User: How does this antibody Fv sit on the metallopeptidase MepB from Actinomycetes?

Starting design: VH: QVQLVQSGAEVKKPGASVKVSCKASGYNFDLYELHWVRQAPGQGLEWMGYISISSGASKYNEKFRGKATMTSDTSASTAYMELSSLRSDDTAVYYCARFDLGVFISDYWGQGTTVTVSS VL: DIVMTQSPSTLSASVGDRVTITCKASQDDDSIEAWYQQKPGKAPKLLISDASNLESGVPSRFSGSGSGTEFTLTISSLQPDDFATYFCQQIDDTRWTFGQGTKLEIK

Target, possibly one domain of the protein: MRFRSFEQYAAAKDLNCHVAPEEQNSDYQSGIVEISEATWHIRTARTTPTKKGAFVAFWTRNDAGETVPFSPHNVRGGLLVFVEQDEHRGVFTFTAPHLERLGITSGSAAGKRGFRVYPSWCTGLNPQAAATQRAQAPAFSFY

Co-folded model of the target and the binder:
């Protein structure tokens, strides 16, 4: 299934949405979906072998064709990041303002083309990762 | 099959310049960044910077700003790195490496180009 | 500015030994960590990464572990082919940073 995580989420939330593939050339199940007249980007983060949490790529192309972070102006409603680890399933619903506060979109910060997410089930985090988990927590829910 | 094939070894005198090539095959050249890494004799790996193939924009480690110039020719699927005003401490093996922004890894490396600067 | 401190610089070991190489980053910046093996005259070879399985031919005796600022490469039972130089790497979208390397030598 090309958008397995979103499809499971949509079924659980009784959403009837069509996902359009996004240009992202990766294993992040990348797409764009319209929910309640807002455009959301979707990604499924990947578990990495040496670090807690999960990693996700989130970038776009500018008019010159360069890969760049999203900006507050082109991220629309925001980003859904799905995480599946063992028996746990969670989603981060990052709104555009939240992405800006996290420094993921380019604005007051330079932005990032990839970042790590820490679901509530991740424990034993170093202080920097624990601070990131707390900053992300308002977006997190199980599904 | 992904390959990065670099130009051959160069011997130069101080003050000269050298242009190393890195020819890519087996993938869509425009979709990736190409990074350059040097390794002085008996030393570790040192990141020099990259070029975004699709835009031609480059970003340099500050240590190499003004020393290195990174360019590309998309019609030839080839990236270039030029070193100017060579000094003996520019003697090193220079590698190109592909960066996959989908998974954030450097999975394919060129074989390296030895540049020797001697009087 | 991330500083990668890799230890030890040189490690002498015998075939069959368990060896551990450590890297410590000065900060956690949502990066990806990787380990490379390099033999004389050859390009670095990717051993361990966050986003890919081990390459074909990378044996299961190689393993990685760690947190966002400290991570290790372990070789559980050293083989003759494993005597090489090992580099850790931290990648973010603004910089690649390498450890200074660990030369693994036969005792």

Expert: Its acidic side chains meet basic ones on the target. With each chain numbered sequentially, heavy-chain Glu33 and light-chain Asp93 pair with target Arg113, while light-chain Asp28, Asp30, Glu33 and Asp50 engage the target's Lys51, Lys112 and Arg116 patch. Heavy-chain Leu101 rests on target Trp59, and heavy-chain Phe104 and light-chain Ile32 on target Phe55. All structures and binding outcomes here are computed, not measured.

User: Calling the best design so far the parent, what happens with heavy-chain p.Asp30Gly and p.Phe104Tyr plus light-chain p.Asp29Leu and p.Asp93Asn?

Expert: Predicted binding is greatly reduced, and the variant has no reliable pose. Asparagine cannot keep light-chain Asp93's salt bridge to target Arg113, and tyrosine adds a hydroxyl to the ring beside target Phe55 and Ala57. Either might hurt, but no swap is isolated.

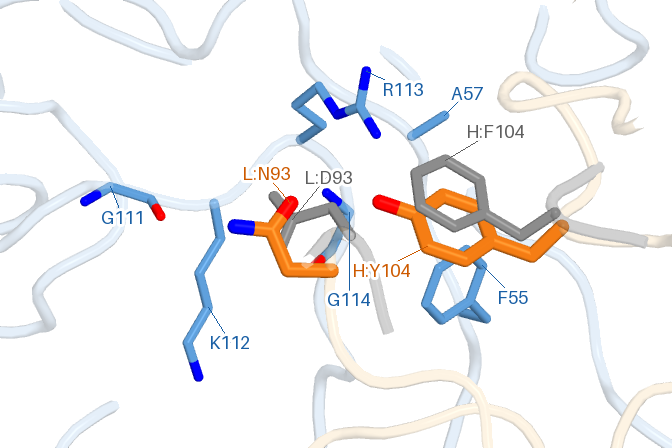
Heavy-chain p.Phe104Tyr and light-chain p.Asp93Asn are overlaid on the parent's pose near target Phe55 and Arg113, with old side chains gray, new ones orange and target residues blue. Dashes in these pictures mark polar contacts in a single prediction; the text follows the consensus of the predictions, so the two can differ.

User: What about heavy-chain p.Ser55Ala?

Expert: Predicted binding is essentially unchanged, so the parent stays. In CDR-H2, serine touches target Ala64 and Glu66, and alanine keeps only the Glu66 contact. The hydroxyl appears dispensable.

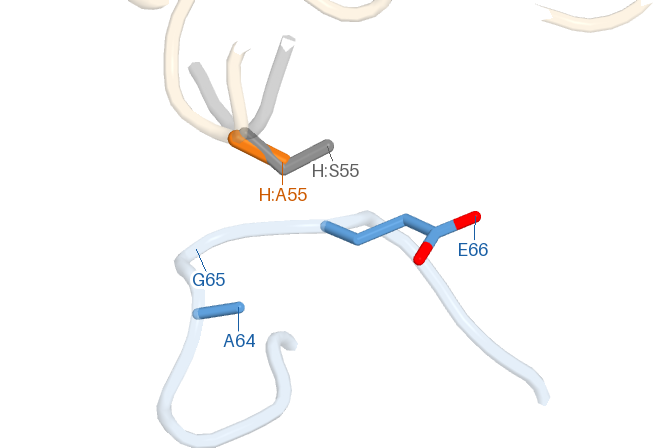
Heavy-chain p.Ser55Ala is shown with target Ala64, Gly65 and Glu66.

User: And light-chain p.Asp50Asn?

Expert: Predicted affinity falls. This CDR-L2 aspartate lies against target Thr48, hydrogen-bonds to Thr50 and forms a salt bridge with Arg116. A neutral amide may weaken that arrangement in this parent, but the variant's placement is too uncertain to show that charge is the cause.

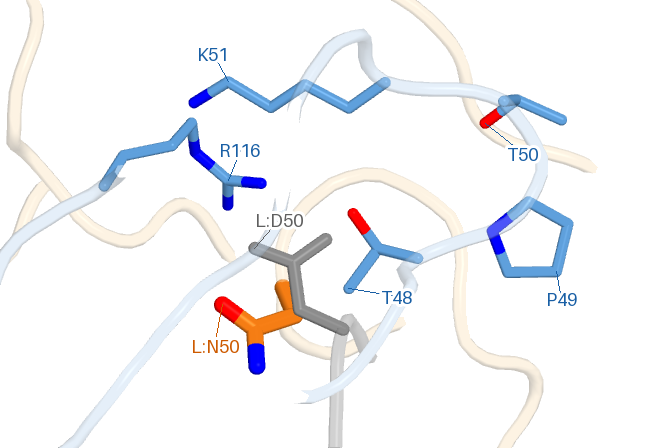
Light-chain p.Asp50Asn appears beside target Thr48, Thr50 and Arg116.

User: How do heavy-chain p.Tyr32Thr, p.Glu33Gln and p.Phe104Trp fare with light-chain p.Ser31Tyr?

Expert: The calculation strongly disfavors them and gives no dependable pose. Glutamine removes a charge paired with target Arg113, and tyrosine adds bulk where the light-chain backbone bonds to target Lys51 and Arg116. Both are possible causes, inseparable here from the other swaps.

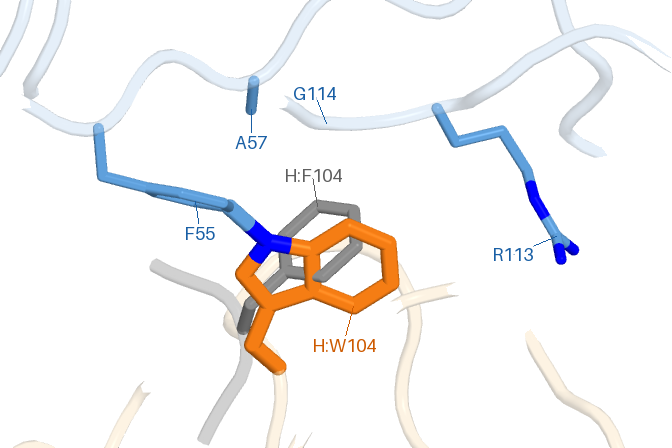
Heavy-chain p.Phe104Trp is drawn with target Phe55, Ala57, Arg113 and Gly114.

User: What does heavy-chain p.Phe104Trp do alone?

Expert: It leaves predicted binding about the same and is not kept. Tryptophan retains this CDR-H3 position's packing against target Phe55 and Gly114 but loses Ala57 and Arg113. The previous drop therefore seems to involve the other swaps or their combination with it.

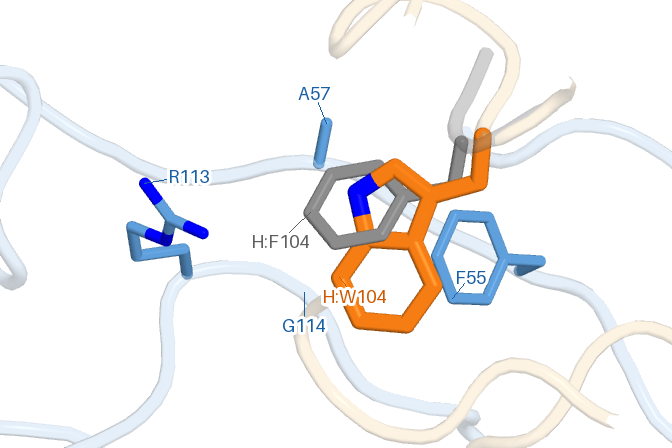
Target Phe55, Ala57, Arg113 and Gly114 are shown around heavy-chain p.Phe104Trp.

User: What of heavy-chain p.Tyr32Thr, p.Val103Trp and p.Phe104Tyr with light-chain p.Asp50Met?

Expert: Predicted binding is reduced. Methionine cannot reproduce the aspartate's polar bonds to target Thr50 and Arg116, and tryptophan could crowd the spot where valine grazes target Tyr28. Without a trustworthy pose, these remain guesses.

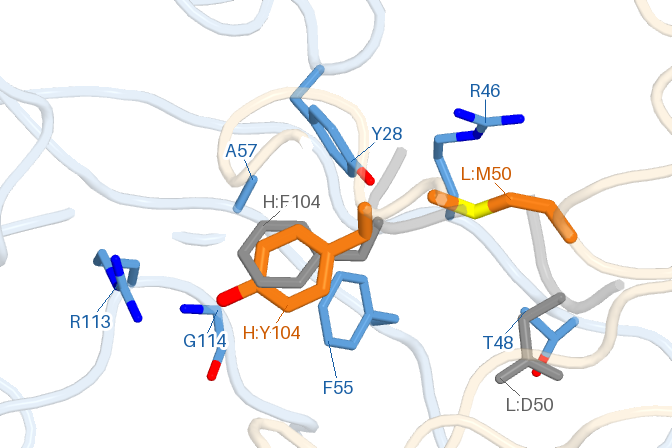
Heavy-chain p.Phe104Tyr and light-chain p.Asp50Met appear with target Arg46, Thr48, Phe55 and Arg113.

User: And heavy-chain p.Ser55Val and p.Gly102Asp with light-chain p.Ile32Leu and p.Asp93Glu?

Expert: This variant is disfavored by the calculation, and its placement is unresolved. Glutamate keeps the charge facing target Arg113 but may reach too far. Replacing the glycine, whose backbone bonds to target Tyr28, could also bring an acid near target Asp27.

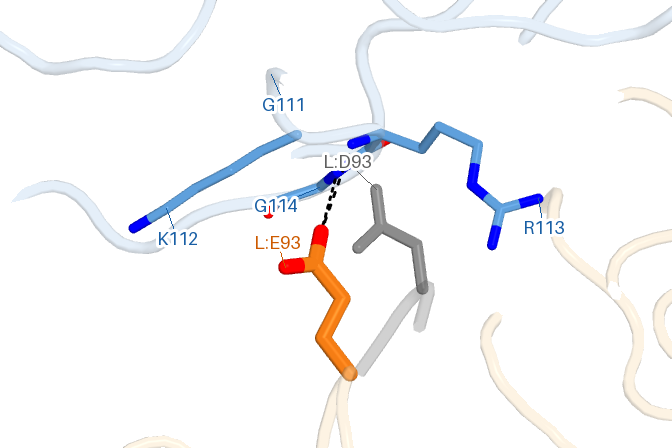
Light-chain p.Asp93Glu is shown by target Lys112 and Arg113.

User: What happens with light-chain p.Ser49Gly?

Expert: Predicted binding is improved, and this becomes the parent. The framework serine only brushes target Pro49, and glycine makes no consistent contact, so the contacts do not explain the gain.

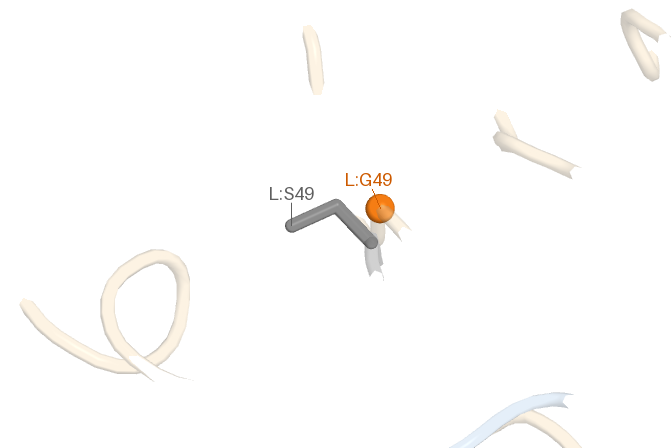
Light-chain p.Ser49Gly is shown with no target residue near enough to draw.

User: How about light-chain p.Asp50Thr?

Expert: Predicted affinity holds roughly level, and the parent stays. Here the aspartate packs against target Thr48 and Thr50 and bonds to Thr50, without its earlier salt bridge. Threonine only skims that loop, but light-chain Glu33 gains a hydrogen bond to target Thr50 and light-chain Phe71 packs there, perhaps compensating.

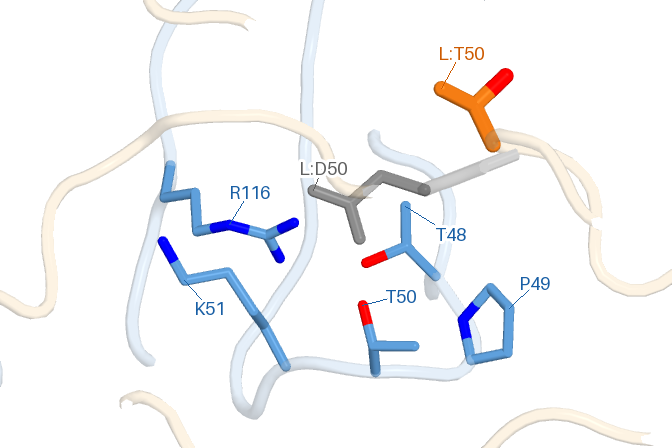
Light-chain p.Asp50Thr is drawn near target Thr48, Pro49 and Thr50.

User: What about heavy-chain p.Leu31Tyr, p.Glu33Gln and p.Ser55Lys with light-chain p.Asp29Thr?

Expert: Predicted affinity falls. Glutamine gives up the salt bridge to target Arg113, and light-chain Asp93 loses its bond to that residue's backbone. These losses may outweigh the tyrosine's new packing on target Arg61. The lysine preserves serine's contacts, and the threonine keeps a backbone bond to target Lys51.

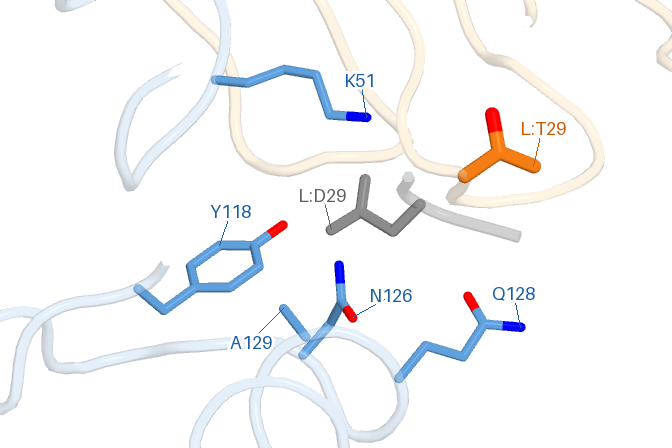
Light-chain p.Asp29Thr appears with target Lys51, Asn126 and Gln128.

User: And heavy-chain p.Ser52Asp?

Expert: The calculation favors it, making it the parent. Serine hardly reaches target Glu66, whereas aspartate packs against it and hydrogen-bonds to the backbone of target Thr67. Heavy-chain Lys59 also gains a salt bridge to target Glu66, and heavy-chain Ser54 trades packing on target Gly65 for a bond to Arg61. A carboxylate accepts backbone hydrogen bonds well, which may anchor CDR-H2.

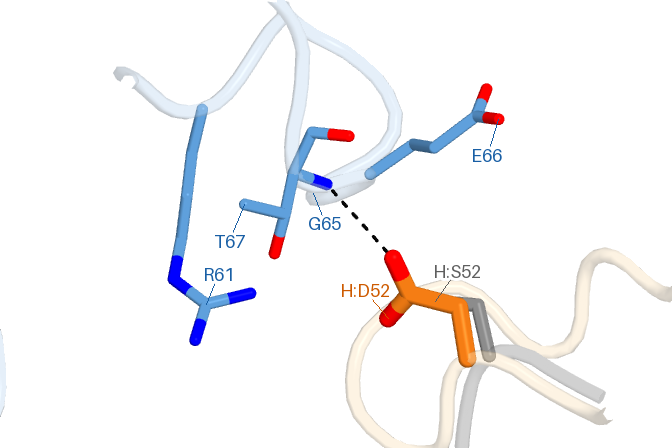
Heavy-chain p.Ser52Asp is shown with target Arg61, Glu66 and Thr67.

User: What comes of heavy-chain p.Ser54Lys and p.Gly102Asn with light-chain p.Ile32Val and p.Asp93Ser?

Expert: Predicted affinity rises, and all four swaps carry forward. Asparagine keeps the backbone bond to target Tyr28 and adds packing on Asp27, while valine still meets target Phe55. Light-chain Ser93 loses the salt bridge to target Arg113 but holds it through backbone hydrogen bonds. Lysine exchanges serine's hydrogen bonds for packing on target Arg61, despite their like charges. No single swap can take the credit.

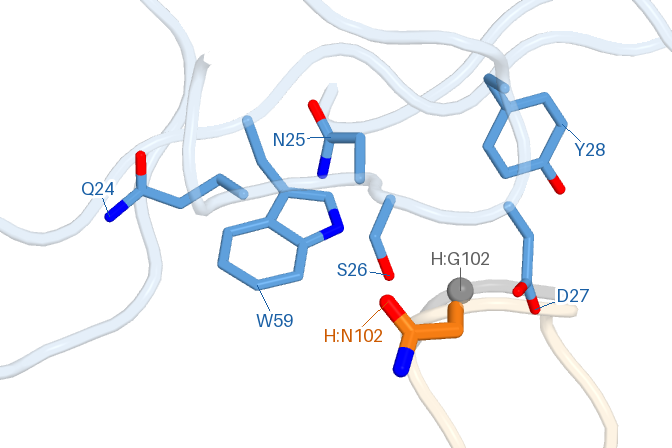
Heavy-chain p.Gly102Asn is drawn beside target Asp27, Tyr28 and Trp59.

User: How do heavy-chain p.Ser55Ala, p.Ala57Ser and p.Val103Asp do with light-chain p.Thr94Phe?

Expert: Predicted binding is improved, giving a new parent. Glancing contacts become substantial: heavy-chain Ser57 hydrogen-bonds to target Glu66, heavy-chain Asp103 forms a salt bridge and backbone bond with target Arg46 despite nearby Asp27, and light-chain Phe94 lies against target Pro69 and Arg113. Alanine packs as serine does. Together, the gains plausibly outweigh salt bridges lost elsewhere to target Glu66 and Lys51.

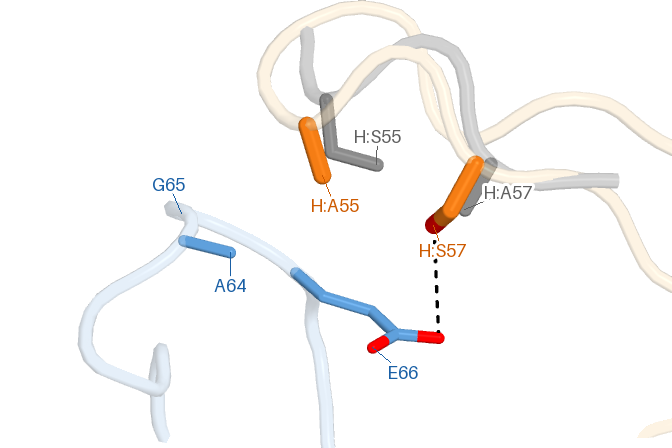
Heavy-chain p.Ser55Ala and p.Ala57Ser appear with target Ala64, Gly65 and Glu66.

User: And heavy-chain p.Asp52Ile and p.Asn102Gly with light-chain p.Val32Leu and p.Phe94Asp?

Expert: Predicted affinity falls sharply, so the parent stays. Isoleucine loses the hydrogen bonds to target Thr67, glycine the packing on target Asp27, and aspartate the ring's packing on target Pro69 and Arg113. Leucine still touches target Phe55. The losses probably add up, though their shares are unknown.

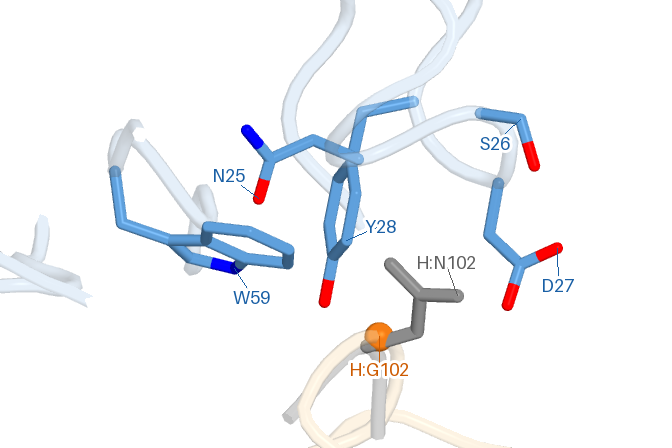
Heavy-chain p.Asn102Gly is shown near target Asp27 and Tyr28.

User: Which design comes out best overall?

Expert: It carries heavy-chain p.Ser52Asp, p.Ser54Lys, p.Ser55Ala, p.Ala57Ser, p.Gly102Asn and p.Val103Asp, with light-chain p.Ile32Val, p.Ser49Gly, p.Asp93Ser and p.Thr94Phe. Its predicted binding is greatly improved over the start, and its interface is confidently modelled.

Final design: VH: QVQLVQSGAEVKKPGASVKVSCKASGYNFDLYELHWVRQAPGQGLEWMGYIDIKAGSSKYNEKFRGKATMTSDTSASTAYMELSSLRSDDTAVYYCARFDLNDFISDYWGQGTTVTVSS VL: DIVMTQSPSTLSASVGDRVTITCKASQDDDSVEAWYQQKPGKAPKLLIGDASNLESGVPSRFSGSGSGTEFTLTISSLQPDDFATYFCQQIDSFRWTFGQGTKLEIK

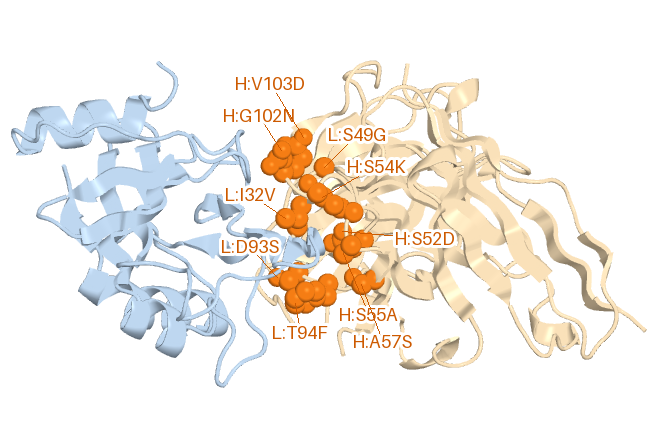
The whole final complex shows the target in pale blue, the binder in pale orange and side chains changed from the start as orange spheres.

User: What does this target want from a binder?

Expert: The predictions favor acids facing its basic residues: heavy-chain Glu33 and Asp103 at target Arg113 and Arg46, and light-chain Asp29, Asp30, Glu33 and Asp50 around target Lys112, Lys51 and Arg116. They also favor hydrophobic packing, with heavy-chain Leu101 on target Trp59, an aromatic at heavy-chain 104 and light-chain Val32 on target Phe55, and light-chain Phe94 on target Pro69.

Heavy-chain Asp52, bonding to target Thr67, and light-chain Gly49 are each favored individually. Small polar residues at heavy-chain 57 and 102 and light-chain 93 are supported only in combinations, as are heavy-chain Asp103 and light-chain Phe94. The calculations argue against asparagine at light-chain 50, although threonine is tolerated in a later parent, and against combinations that neutralize heavy-chain Glu33 or strip away the contacts with target Thr67 and Pro69.